Designing a nanobody against immunity protein 30

Target, immunity protein 30 of a Bacillaceae polymorphic toxin system: MKKTNLAKLISNGDFEEARVIKHEMDMDEFANEIMVIAFEEKDISVYTFIYYLLSSEEDSRLHRIACNLMCHVFKDYKGAYKSGLFHTRRAIELSPNYLAYREMLLFFGSIPNKLISNQELKEVCAFILSKDPNNEAVKAFQSFKSHKV

Starting nanobody: QVQLVETGGGLVQAGGSLRLSCAASGRISLRDSVAWFRQAPGTEREFVALIASDGSTKYADSVKGRFVISRDNDKNMAYLQMNSLKSEDTAIYYCGATFFDNPIFLADSWDMIYWGQGTQVTVSS

Predicted structure:
Amino acid sequence: MKKTNLAKLISNGDFEEARVIKHEMDMDEFANEIMVIAFEEKDISVYTFIYYLLSSEEDSRLHRIACNLMCHVFKDYKGAYKSGLFHTRRAIELSPNYLAYREMLLFFGSIPNKLISNQELKEVCAFILSKDPNNEAVKAFQSFKSHKV
Amino acid sequence: QVQLVETGGGLVQAGGSLRLSCAASGRISLRDSVAWFRQAPGTEREFVALIASDGSTKYADSVKGRFVISRDNDKNMAYLQMNSLKSEDTAIYYCGATFFDNPIFLADSWDMIYWGQGTQVTVSS
């Protein structure tokens, strides 16, 4: 199966062969398989492979995968949230009208580390609401902040 | 391998009810976040409902007040109670699971790690 072969290539550092497998997949399928491999193996090489791909051809969707890896699979590594924030900001720069990437910024307002100012978070919420007045991510963020205090 | 399996789909008259079940096997835990998505022919997969690790719930506006998501951690099962069904609820319903601990709304299919194969719900007029 492609999943088993891809995971083995990544863990062995055979990133060019892994890239060939990736090109046989659509991006949604690839994203899902990477997250499954990362969660199951807990191998930091998965993040390294995504960055190998980014260094060759930058894509906002690969930045989203990289952010999800650092913030949710490898969150206990020092600097993981800072790395995730970098990827989120790059995804926004590459696809500025895709609201989901701005919604990802709100996640960084929910973590203990203050990596993004309250003023910027307020501006992000306002921008999202200007495009999607009933946005559920903004509602959730505002509820989280009022409860958390 | 590790799977999510949806059951409980079928044909139902408008105004009727169905209860969908999602069973996880292997090492998938539905204790984290579990969501239901649906996809009608010719459309993108759309968010329906989510239950987070802390038990809080979120719903799409189109189903709010009619659908109830719930979970039984001891049985590793999640459920979607669908009441007052309408013809526009006709779709394949997918259960998704994620380990993401995100207090912000998880409405994007890319946040789900494991997926079931789907169960068909058809609402007749």

The site is mostly helical. The nanobody's CDR3 covers a hydrophobic strip (target M35, V36, F39), polar residues (target N32, R64, N68, H72) and another hydrophobic patch (target L106, F107, F141). All structures and outcomes here are computed, and none is measured. Numbering is sequential along each chain, and mutations are always in the binder.

Problem: Relative to the starting design, would N102S with D108N be expected to raise or lower binding?

Solution: Lower it sharply, most likely. N102 rests on target F107, and D108 pairs with target R64. Neutral asparagine cannot keep that salt bridge, a plausible cost, though the mutant has no reliable pose.

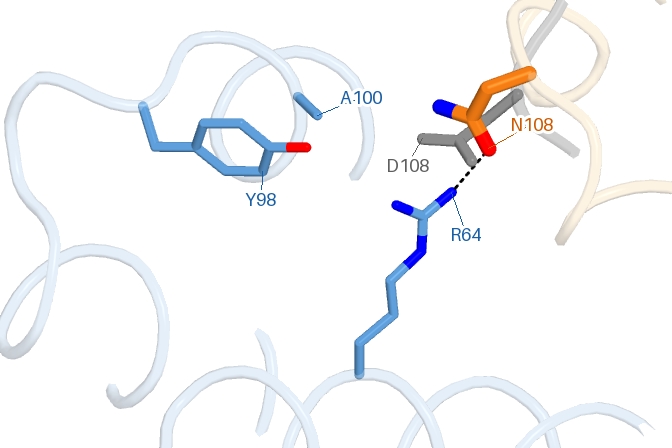
D108N near target R64, with the old side chain gray, the new one orange and target residues blue. Dashes in these pictures mark polar contacts in a single prediction; the text goes by what most predictions agree on, which may be fewer bonds.

Problem: Indicate whether R27N, I113V and Y114N together raise, lower or preserve predicted binding.

Solution: They lower it greatly. R27 and Y114 both bond to target E40, while I113 and Y114 cover the hydrophobic strip. The model cannot place this mutant with confidence, but shorter side chains probably reach neither well.

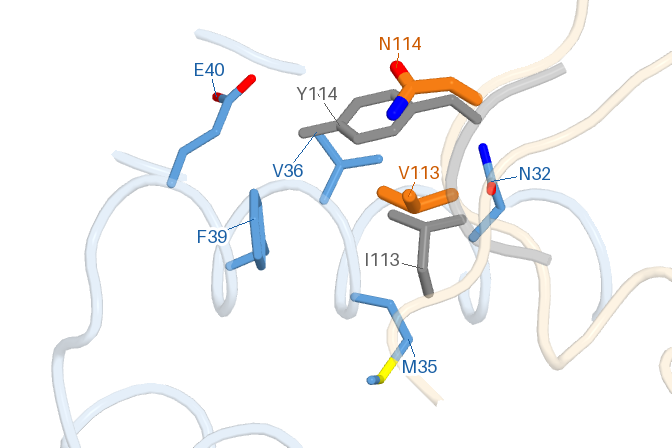
I113V and Y114N beside target M35, V36, F39 and E40.

Problem: Is F105Y with I113L predicted to be deleterious to binding?

Solution: Yes, deleterious. L113 keeps its backbone hydrogen bond to target N32 and adds target F39. Residue 105 moves from grazing target A137 and A140 to lying on target M104, while binder I104 loses target A137. These mixed changes give no clear cause.

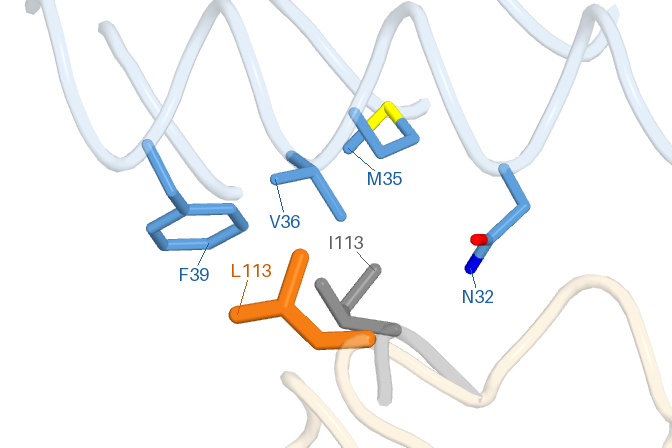
I113L beside target N32, M35, V36 and F39.

Problem: Could you let me know whether Y59R, F99Y and I113T are likely to hurt the interaction?

Solution: Yes, they likely hurt it badly, and no dependable pose emerges. Y59 in CDR2 has no steady contact, but F99 lies on target F39, H72 and V73, and I113 on target M35 and V36. New hydroxyls may suit these largely nonpolar surfaces poorly.

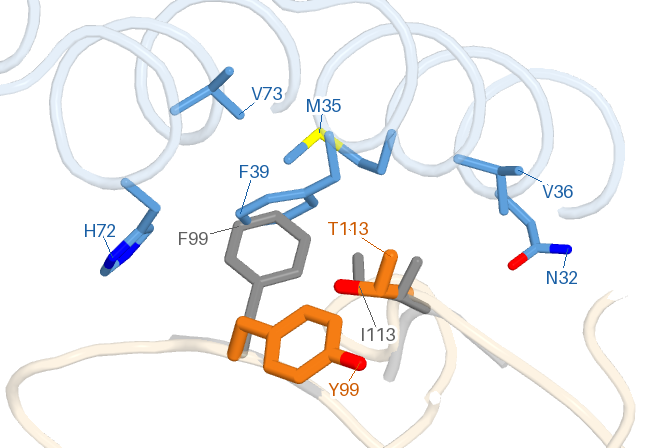
I113T and F99Y near target M35, V36, F39 and H72.

Problem: Where does the F99G, F100I mutant stand relative to the current lead?

Solution: Far behind in the prediction, with its placement uncertain. Both rings touch target H72, and F100 also covers target M35 and N68. Removing them together probably strips away too much packing.

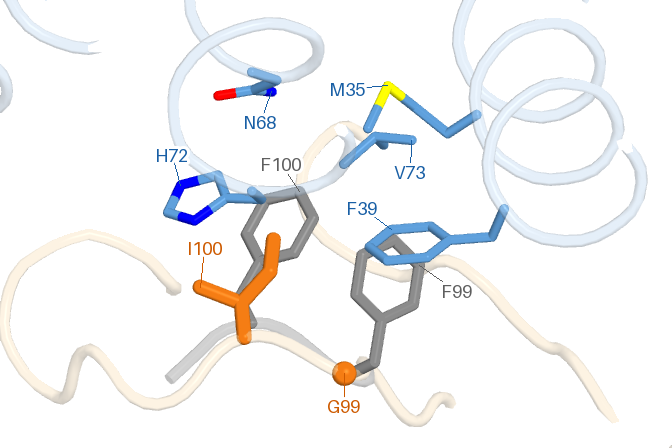
F100I and F99G near target M35, F39, N68 and H72.

Problem: Is the F99P, F105S, D111N mutant predicted to be a stronger binder?

Solution: Yes, much stronger, and it becomes the current lead. The pose shifts. P99 keeps only target F39, while S105 now hydrogen-bonds to target H72. N111 trades the salt bridge with target R64 for hydrogen bonds to target N68 and H72. Binder framework residues E44 and F47 reach target Y98 and E136, respectively. Small polar groups appear to suit the area around target H72, and proline may stiffen the loop, but their shares cannot be separated.

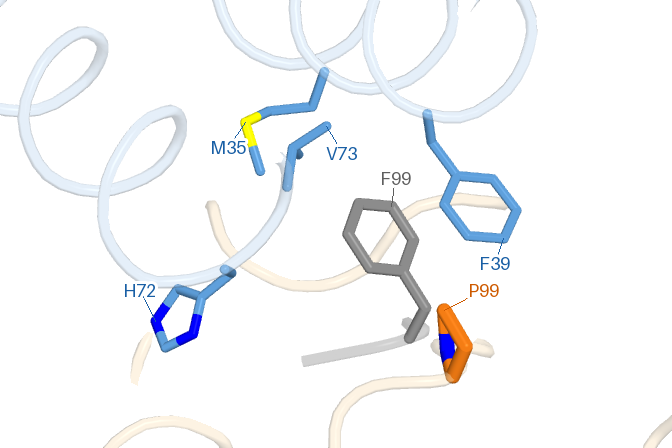
F99P near target M35, F39, H72 and V73.

Problem: Would P99L, F100W and I104P be expected to raise or lower binding?

Solution: Lower it steeply, most likely. In the lead, I104 sits on target L106, F107, A140 and F141. Proline there could bend the loop, while the larger residues at 99 and 100 could crowd the area near target F39 and M35. No trustworthy pose is available to check this.

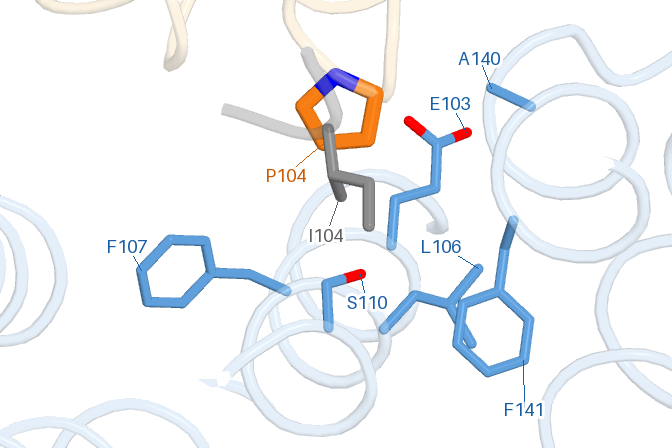
I104P near target L106, F107, A140 and F141.

Problem: Indicate whether K58R, D108E and I113V raise, lower or preserve predicted binding.

Solution: They lower it considerably. R58 gains target A140, but residue 108 leaves its salt bridge with target R64 and lands near the like-charged target E103. V113 keeps its packing but loses the backbone bond to target N32. The longer acid's charge seems misplaced.

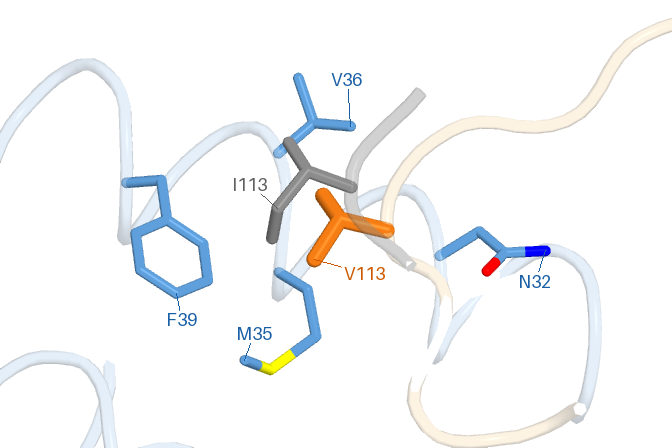
I113V beside target N32, M35, V36 and F39.

Problem: Is P99F with I104V predicted to be deleterious?

Solution: Yes, severely. F99 reaches only target F39, as proline does, and the shorter V104 loses target F107. Binder E44 also lets go of target Y98. The ring seems to add little, while valine may underfill the patch.

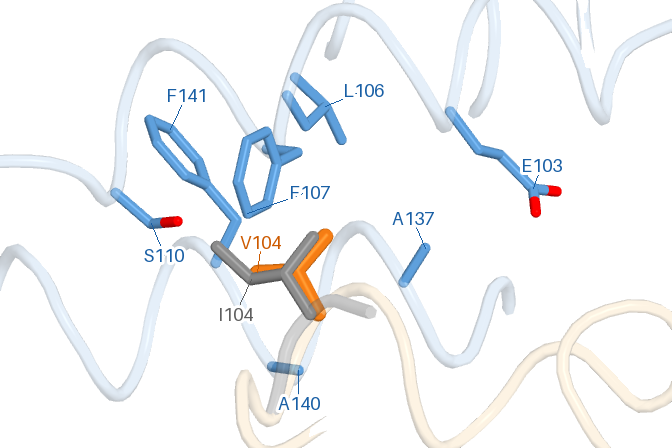
I104V near target L106, F107, A140 and F141.

Problem: Are P99F and N102R likely to hurt the interaction?

Solution: Yes, probably a great deal, and the modelled pose is unreliable. N102 in the lead rests on target F107 and hydrogen-bonds to target S110, a fit that long, charged arginine may not reproduce. Undoing the proline could also contribute.

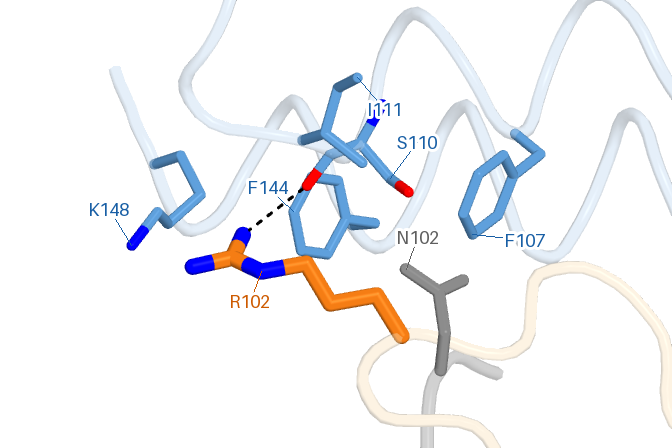
N102R near target F107, S110 and F144.

Problem: Where does the M112I, I113L mutant stand relative to the current lead?

Solution: Ahead in the prediction, so both mutations are carried forward. I112 only brushes target N32, where M112 has a backbone bond. L113 keeps its own bond to that residue and its packing on target V36 and F39, but loses target M35. The contacts do not explain the gain. I113L also appears in an earlier losing mutant, so context seems to matter.

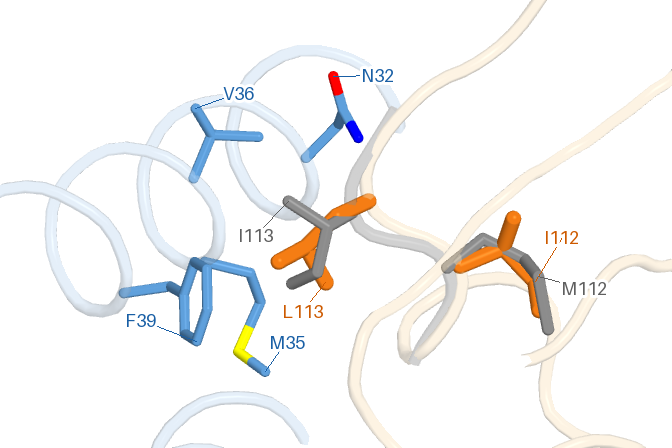
I113L and M112I beside target N32, M35, V36 and F39.

Problem: Is the N111K, Y114F mutant predicted to be a stronger binder?

Solution: No, much weaker, and its pose shifts. K111 gives up the hydrogen bond to target N68 and only skims target H72. F114 spreads over the hydrophobic strip but lacks the hydroxyl that bonds to target E40. Extra packing apparently does not replace these polar anchors.

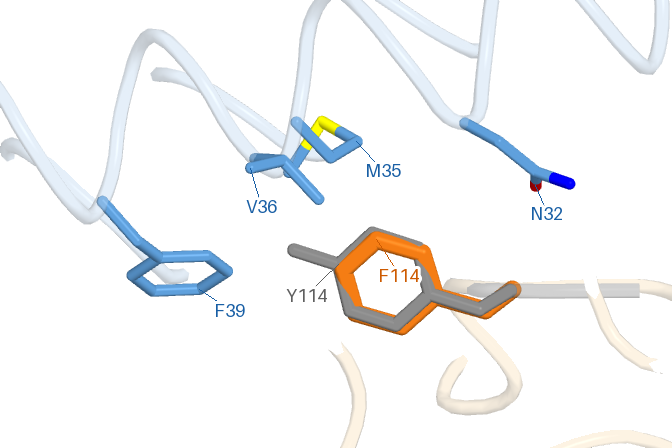
Y114F near target M35, V36 and F39, with the old binder laid onto the new pose.

Problem: Would Y59W with L113F be expected to raise or lower binding?

Solution: Lower it markedly, most likely. Residue 59 just grazes target E136 either way. F113 gains target M35 but loses target V36 and the backbone bond to target N32, and binder S105 stops bonding to target H72. The ring may push the loop out of position.

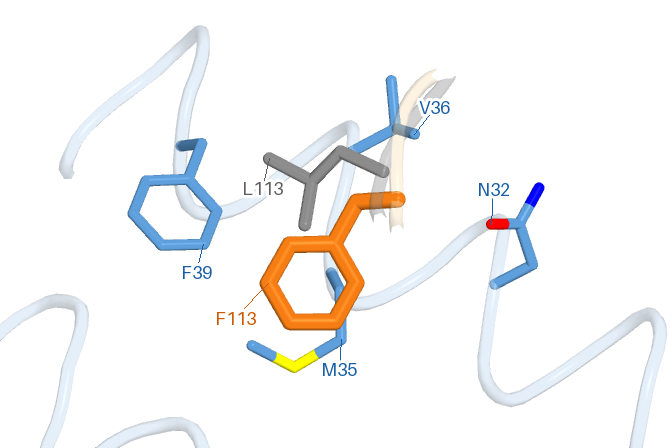
L113F beside target N32, M35, V36 and F39.

Problem: Indicate whether F100T, S105Q and L113I raise, lower or preserve predicted binding.

Solution: They lower it greatly. In a shifted pose, T100 leaves target M35, Q105 loses the bond to target H72, and I113 loses the one to target N32. Binder N111 also stops bonding to target N68. The polar network seems to unravel, with no single mutation clearly responsible.

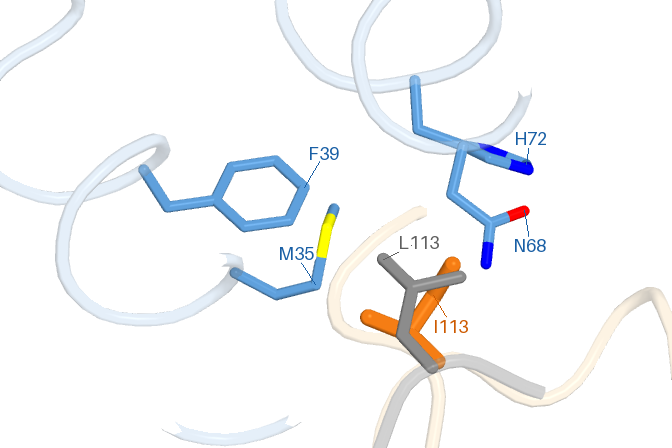
L113I near target M35, F39 and N68, with the old binder laid onto the new pose.

Problem: Is S109A with L113F predicted to be deleterious?

Solution: Yes, strongly. A109 gives up only a faint contact with target R64. F113 again loses target N32 and V36, and binder S105 again releases target H72. The same damage with a different partner mutation points toward the phenylalanine.

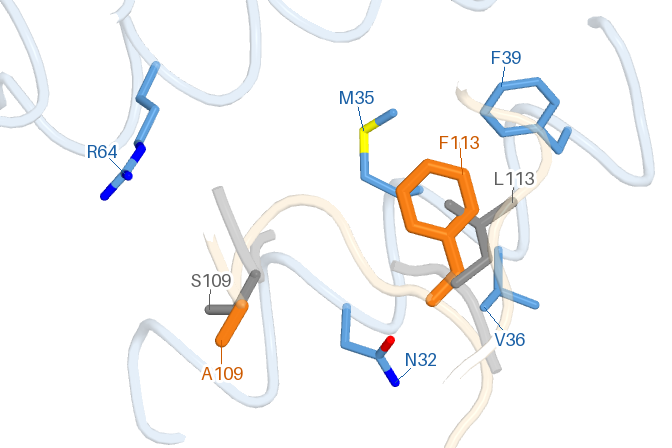
L113F and S109A near target N32, V36, F39 and R64.

Problem: Are N102V and I104A likely to hurt the interaction?

Solution: Yes, they likely hurt it badly. The pose shifts and neither new residue holds a steady contact. V102 cannot make the side-chain bond to target S110, and alanine is probably too short for the patch around target L106 and F141.

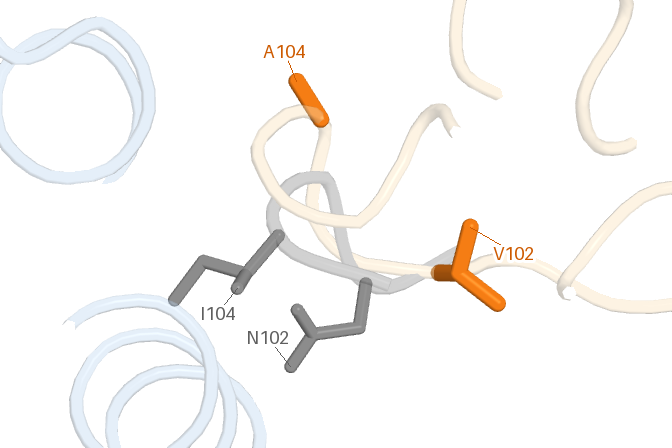
I104A and N102V, with the old binder laid onto the new pose and no target residue close enough to draw.

Problem: Where does the Y59M, A107V mutant stand relative to the current lead?

Solution: Ahead in the prediction, and both mutations are kept. Residue 59 still only grazes target E136, but V107 settles on target E136 and A137, where alanine has no steady contact. Binder K58 and A60 gain target A140 and E136, respectively, although binder I104 loses target F107. Valine plausibly fills a gap, but it is not tested alone.

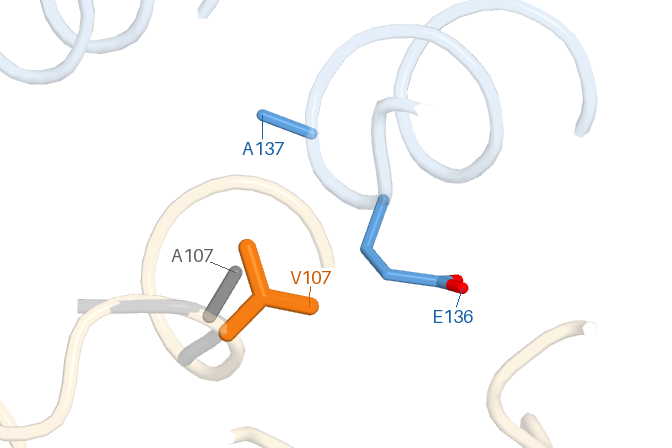
A107V beside target E136 and A137.

This mutant is the best overall, predicted to bind far better than the start, with a confidently modelled interface. It carries Y59M, F99P, F105S, A107V, D111N, M112I and I113L.

Final nanobody: QVQLVETGGGLVQAGGSLRLSCAASGRISLRDSVAWFRQAPGTEREFVALIASDGSTKMADSVKGRFVISRDNDKNMAYLQMNSLKSEDTAIYYCGATPFDNPISLVDSWNILYWGQGTQVTVSS

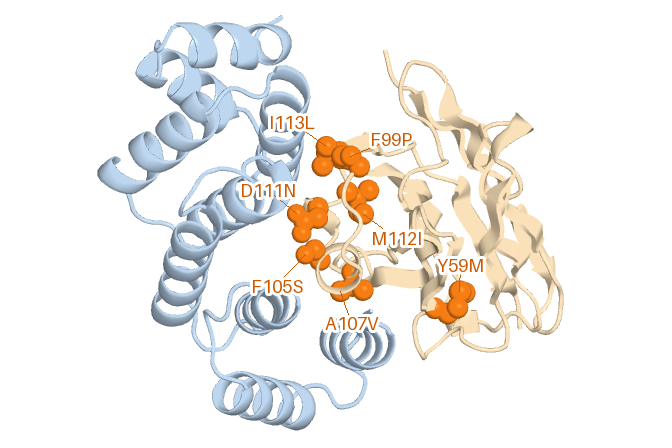
The final complex, with the target pale blue, the binder pale orange and side chains that differ from the start as orange spheres.

The predictions favor a CDR3 with closely fitted hydrophobic side chains: P99 on target F39, F100 on target M35 and H72, I104 on target L106 and F141, V107 on target A137, and L113 along the hydrophobic strip. Binder W110, never mutated, spans target M27, A31 and I65 and bonds to target D28.

They also favor well-placed polar partners: binder N102 for target S110, S105 for target H72, D108 for target R64, N111 for target N68, and R27 and Y114 for target E40. The backbone at binder 112 and 113 bonds to target N32, while binder K58 and D61 complement target E136 and K139.

They disfavor shrinking binder I104, putting a ring at 113, lengthening or neutralizing D108, replacing F100 or N102, and removing the Y114 hydroxyl. Every mutant combines mutations, so these preferences for single positions remain inferences.